# Design review: a nanobody against MntR

The target was the bacterial transcriptional regulator MntR.

Target sequence: MGECVSSNESMEMYLETIYLLEKSNGHAHSVDIGKELGVTKASVTKATKHLKEDGYIIKEPYGSINLTKKGRELSKSIYKKHKIITLYLEHTLKVTTKVAEENACRLEHVLTDELFDAICRYLNSNNIKTSF

Starting nanobody, numbered sequentially along the chain: QVQLVESGGGLVQPGGSLRLSCAASRSISIARETGWYRQAPGKERESVASHYLTVGTRYADSVKGRFTISRDNAKNTVYLQMNSLKPEDTAVYYCTTRDLFGRSESWGQGTQVTVSS

All structures and binding outcomes here were computed predictions, not measurements.

## 1. E33L and R103D

The binder's E33, in CDR1, only grazed target K98. Its R103, in CDR3, lay against target E3 and L37 and hydrogen-bonded to the backbone of E36 and L37. E33L with R103D gave a far worse predicted binder, and the starting design remained the template. The variant could not be placed reliably. An aspartate near the target's acidic E3 and E36 may have been repelled, though neither change was tested alone.

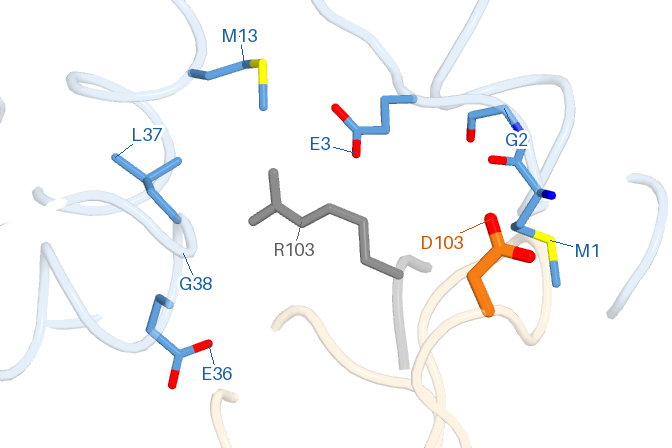
R103D laid onto the template's pose near target E3, E36 and L37, with the old side chain gray, the new one orange and target residues blue. The close-ups each come from a single predicted structure, whose polar contacts are dashed; the text goes by what most predictions agree on, which may be fewer bonds.

## 2. R58S

In CDR2, R58 formed a salt bridge with target E90 and rested against T97. The R58S form was predicted to perform worse than the template and was dropped. No dependable pose emerged. Serine is short and uncharged, so it probably could replace neither the ion pair nor the contact along arginine's stem.

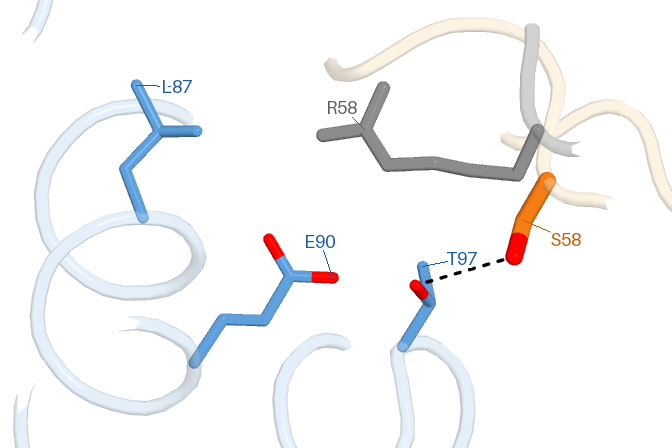
R58S beside target L87, E90 and T97.

## 3. Y52L and R58T

The ring of CDR2's Y52 lay across target T97, K98 and E101, while binder R58 engaged target E90 and T97. For Y52L with R58T, the predicted binding verdict was unfavorable, and the template stood. The binding geometry was uncertain. Threonine, like serine, cannot form a salt bridge, which could explain the decline without any contribution from Y52L.

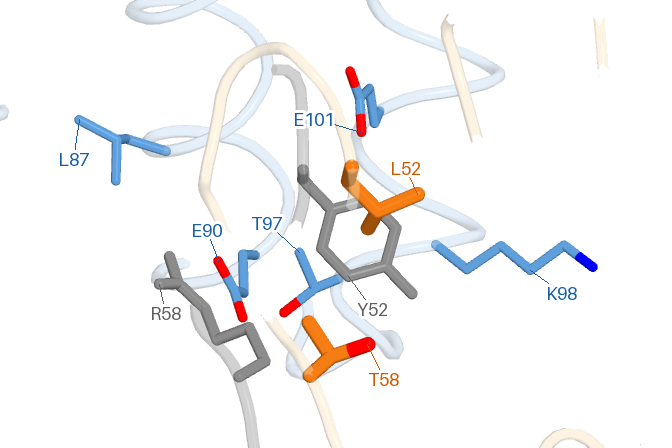
Y52L and R58T with target E90, T97, K98 and E101.

## 4. I30V and Y52M

I30, in CDR1, nestled against target L20, L21 and E36, and binder Y52 covered target T97, K98 and E101. The computed binding outlook for I30V with Y52M was strongly negative, so neither was kept. The complex could not be modelled with confidence. Valine shortened a hydrophobic side chain and methionine removed a flat ring, and either could have loosened the fit.

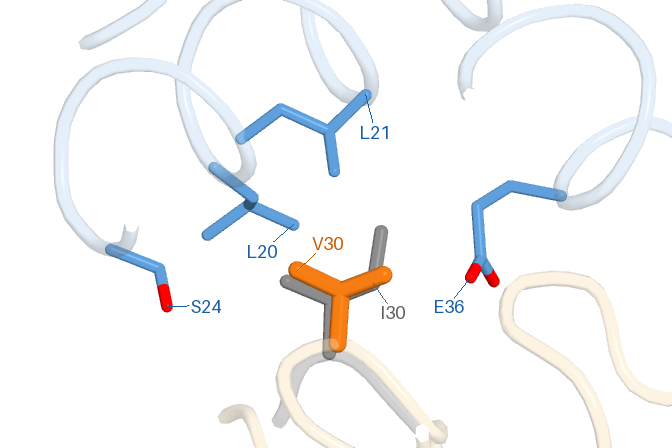
I30V among target L20, L21, S24 and E36.

## 5. Y52R and R103H

This step replaced binder Y52, over target T97, K98 and E101, and binder R103, beside target E3, E36 and L37. With Y52R and R103H, predicted binding suffered badly, and the template was unchanged. There was no trustworthy pose to inspect. An arginine next to target K98 may have been repelled, but its effect could not be separated from the histidine's.

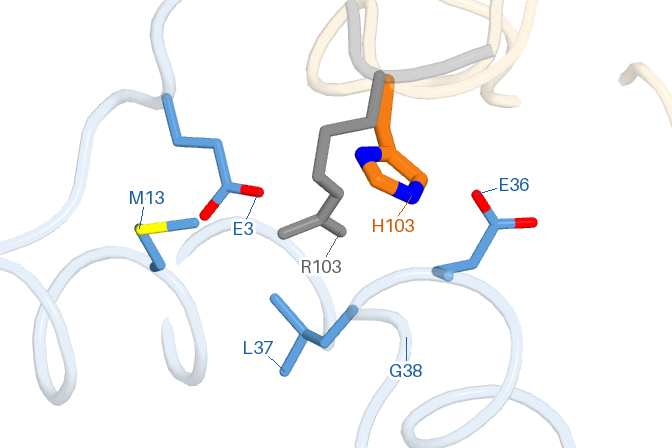
R103H laid onto the template's pose near target E3, E36 and L37.

## 6. L100R and G102I

In CDR3, L100 touched target L20, and G102 only brushed target M1. L100R with G102I gave a better predicted binder, which became the template.

R100 kept the contact with target L20, formed a salt bridge with E16, and met E36 through both packing and a backbone-to-backbone hydrogen bond. I102 reached target E102, C105 and R106. Elsewhere, binder F101 lost target M13, binder R103 lost its hydrogen bond to target L37, and binder D99 came close to the like-charged target E36. The new ion pair and added buried surface plausibly outweighed those costs, though the credit belonged to the pair.

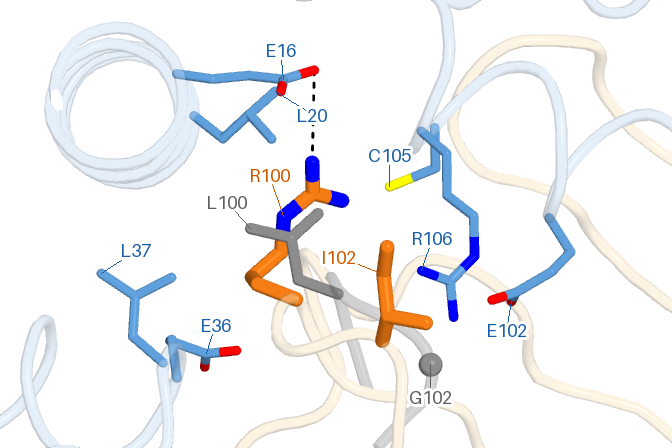
L100R and G102I with target E16, L20, E36, E102, C105 and R106.

## 7. R26K and T54L

CDR1's R26 touched target K35 and formed a salt bridge with E36, while CDR2's T54 sat against target Y79, H82 and K83. The form carrying R26K and T54L was predicted to perform far worse than the template and was discarded. Its placement was unresolved. Lysine may have missed arginine's bridging geometry, or leucine may have suited a partly polar site poorly.

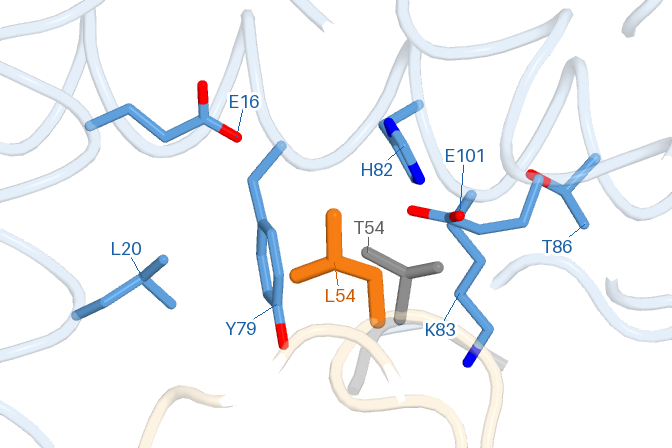
T54L near target E16, Y79, H82 and K83.

## 8. R98K

The binder's R98, in CDR3, leaned on the target's K98 and formed salt bridges with target E101 and E102. For R98K, the predicted verdict was strongly unfavorable, and arginine stayed. No reliable complex was obtained. Because the charge was preserved, the loss suggested that arginine's reach or its broad guanidinium group mattered here.

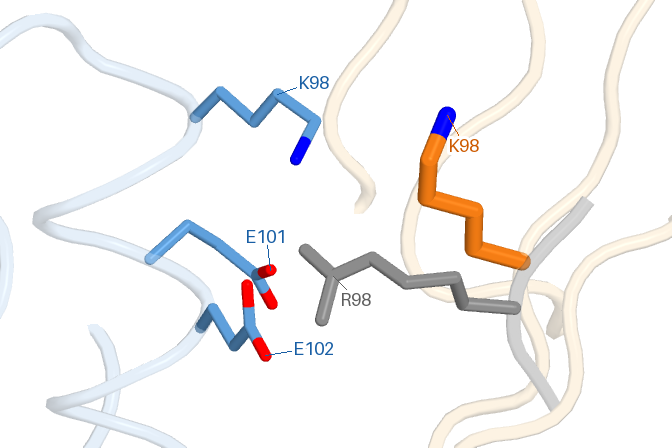
Binder R98K facing the target's K98, E101 and E102.

## 9. Y52R and R58S

In this template, binder Y52 lay over target T97, K98 and E101 and also hydrogen-bonded to the K98 backbone. Binder R58 still met target E90 and T97. The modelled outlook for Y52R with R58S was strongly negative, and both were dropped. The variant had no convincing pose. The decline was larger than for R58S alone, hinting at a contribution from the tyrosine, although the templates differed.

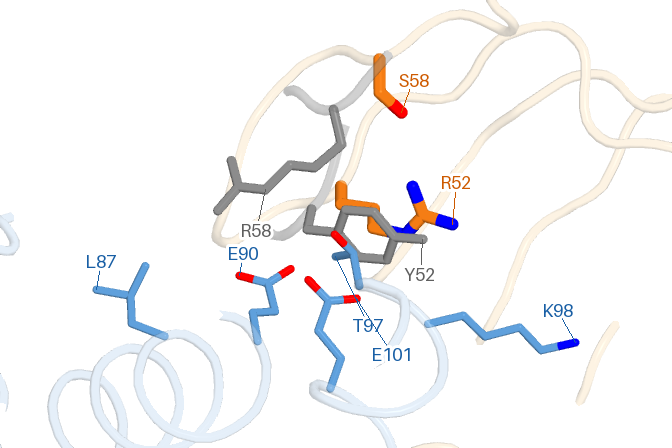
Y52R and R58S beside target E90, T97, K98 and E101.

## 10. I30N

Binder I30 contacted target L20, L21 and E36. With I30N, predicted binding suffered, so isoleucine was retained. Asparagine reached only L20, and the neighboring binder S29 lost its hydrogen bond to target S24. A polar amide was probably a poor cover for the patch formed by the target's leucines.

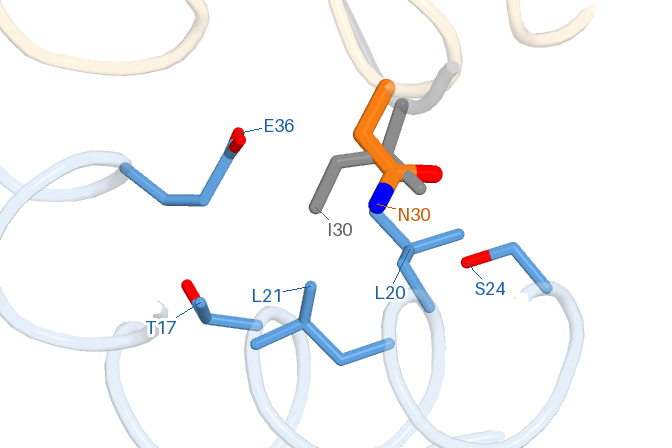
I30N near target L20, L21, S24 and E36.

## 11. I30F and L53F

Binder I30 sat on target L20, L21 and E36. CDR2's L53 also touched target L20 and made a backbone hydrogen bond with Y79. I30F with L53F gave a worse predicted binder, and the template stood.

F30 kept the same partners, and F53 lay against target L20 and Y79 without the hydrogen bond. The bond between binder S29 and target S24 also disappeared. Two rings around L20 may have crowded the site enough to displace these polar contacts.

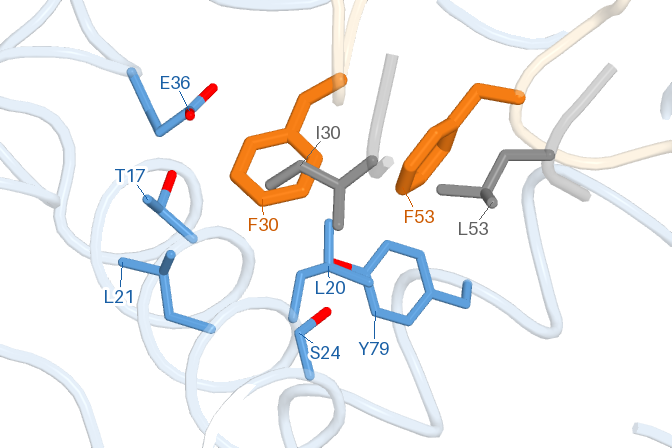
I30F and L53F around target L20, L21, S24 and Y79.

## 12. F101N

F101, in CDR3, rested on target L37. The F101N form was predicted to perform better than the template and replaced it, carrying L100R and G102I along.

N101 still touched target L37 and added a backbone-to-backbone hydrogen bond with E36. Binder D99 no longer sat close to that glutamate, while binder V55 lost contact with target K83. Since the new bond used the main chain, the smaller residue probably helped by letting the loop settle differently.

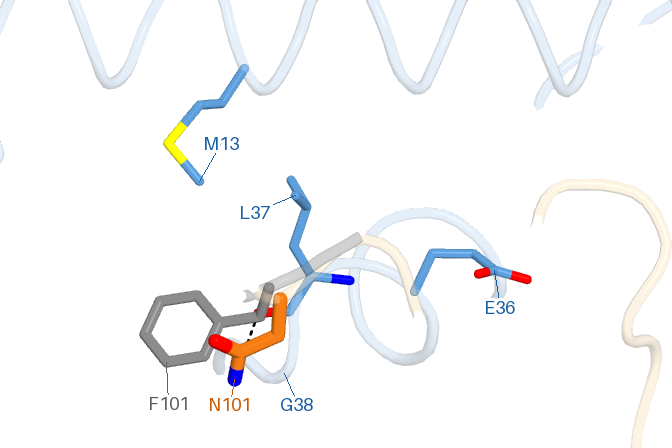
F101N beside target M13, E36, L37 and G38.

## 13. T54P and V55L

In CDR2, T54 touched target Y79, H82 and K83, and V55 touched target T86 and L87. For T54P with V55L, the computed verdict was unfavorable, and neither was adopted. P54 kept the same neighbors and L55 added target K83, so the contacts did not explain the result. Proline may have strained the loop.

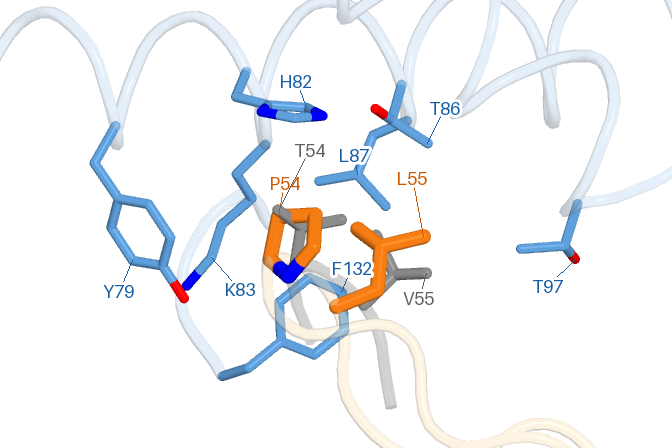
T54P and V55L along target Y79, H82, K83, T86 and L87.

## 14. I102V and R103T

Binder I102 lay against target C105 and R106, and binder R103 formed a salt bridge with target E3. The predicted outlook for I102V with R103T was about neutral, and the template was kept. V102 preserved its contacts, whereas T103 lost target E3 and merely skimmed R106. That salt bridge, made to a loop near the target's N-terminus, therefore seemed dispensable, unless the valine offset its loss.

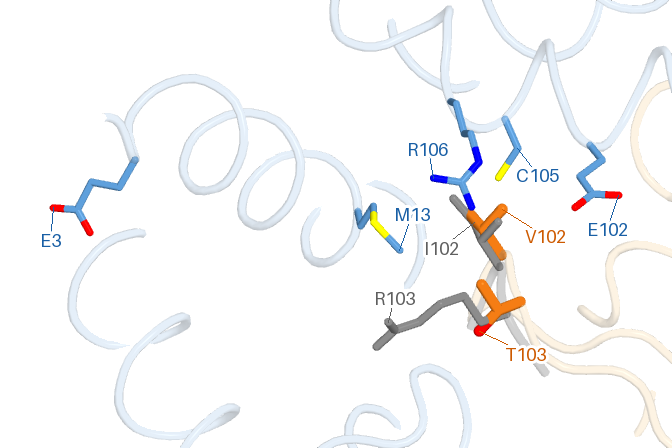
I102V and R103T with target E3, C105 and R106.

## 15. R32L

CDR1's R32 lay along target E101 and formed a salt bridge with it. With R32L, modelled binding suffered, and arginine was retained.

Leucine touched target E101 and C105 but offered no charge. Binder R98 switched its bridge from target E101 to E102, and binder T54 gained hydrogen bonding to E101. Binder Y52 and R100 lost bonds to the target backbone. The new contacts apparently did not repay the loss of positive partners for E101.

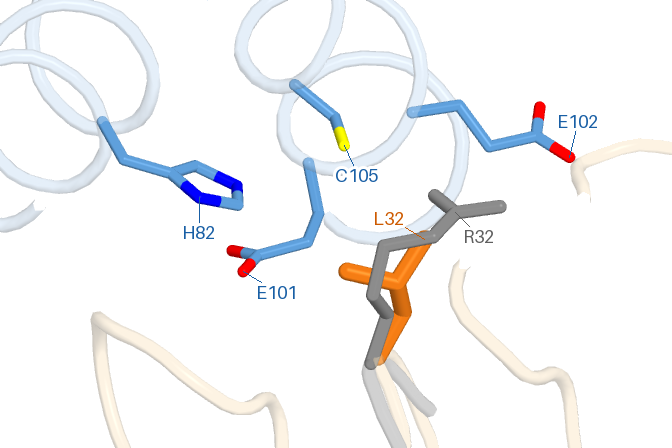
R32L near target H82, E101, E102 and C105.

## 16. Y52P and E105M

Binder Y52 covered target T97, K98 and E101 and bonded to the K98 backbone, while CDR3's E105 formed a salt bridge with the same lysine. Y52P with E105M gave a far worse predicted binder, which was set aside. Its position on the target remained uncertain. Removing the ring, the hydroxyl and the negative charge together probably undid the hold around target K98, and proline may also have distorted CDR2.

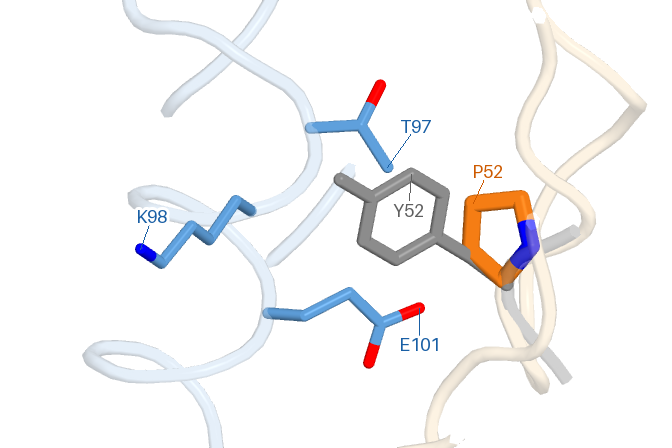
Y52P against target T97, K98 and E101.

## 17. T54Y and S104R

Binder T54 sat against target Y79, H82 and K83, while CDR3's S104 had no lasting contact with the target. The form with T54Y and S104R was predicted to perform better than the template and took its place.

Y54 kept threonine's neighbors, extended to target E16, and hydrogen-bonded to E16 and H82. R104 bonded to the backbone of target K35, while binder R100 lost its backbone bond with target E36. Tyrosine's ring and hydroxyl plausibly suited this mixed aromatic and polar site, but either change could have driven the gain.

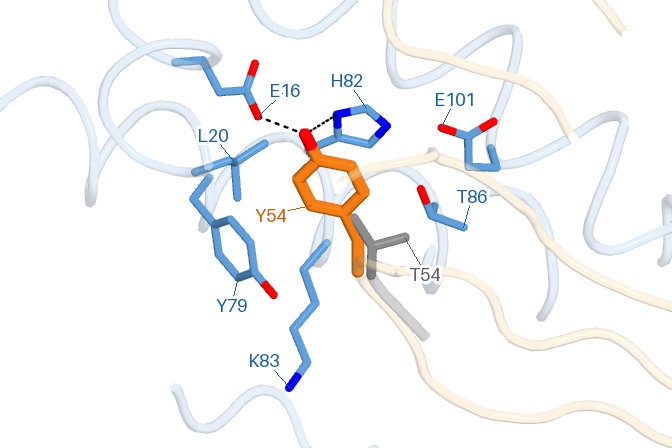
T54Y among target E16, Y79, H82 and K83.

## The resulting design

The best design carried T54Y, L100R, F101N, G102I and S104R. It was predicted to bind far better than the start, with moderate confidence in the modelled interface.

Final sequence: QVQLVESGGGLVQPGGSLRLSCAASRSISIARETGWYRQAPGKERESVASHYLYVGTRYADSVKGRFTISRDNAKNTVYLQMNSLKPEDTAVYYCTTRDRNIRRESWGQGTQVTVSS

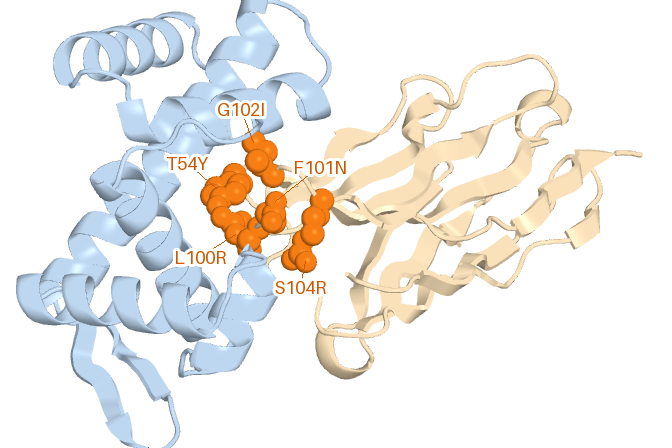
The whole final complex, with the target pale blue, the binder pale orange and the side chains that differ from the start as orange spheres.

## What MntR wanted from a binder

The predictions favored arginines facing the glutamates on the target's helices: binder R32 at target E101, R58 at E90, R100 at E16 and R26 at E36. Single changes supported R32 and R58, while the other two were tested only in pairs. Binder R98 did not tolerate even lysine, although in the final model it only lay against target K98, so salt bridges may not have been its whole role.

Around target L20 and L21, the models preferred medium-sized aliphatic side chains, the binder's I30 and L53. Tyrosine was favored at binder position 52, over target T97, K98 and E101. Every variant lacking it fared worse, though each carried a second change. Tyrosine at binder position 54, reaching target E16 and H82, was favored together with R104. In CDR3, the predictions preferred asparagine to phenylalanine at 101 and accommodated a branched hydrophobic residue at 102, against target C105 and R106. Position 103 appeared more forgiving, at least of threonine.

The predictions argued most directly against replacing binder R32, R58 or R98 and against a polar residue at 30. On the weaker evidence of paired changes, they also discouraged giving up Y52, putting proline in CDR2, placing phenylalanines at both 30 and 53, and setting an acidic side chain beside target E3 and E36.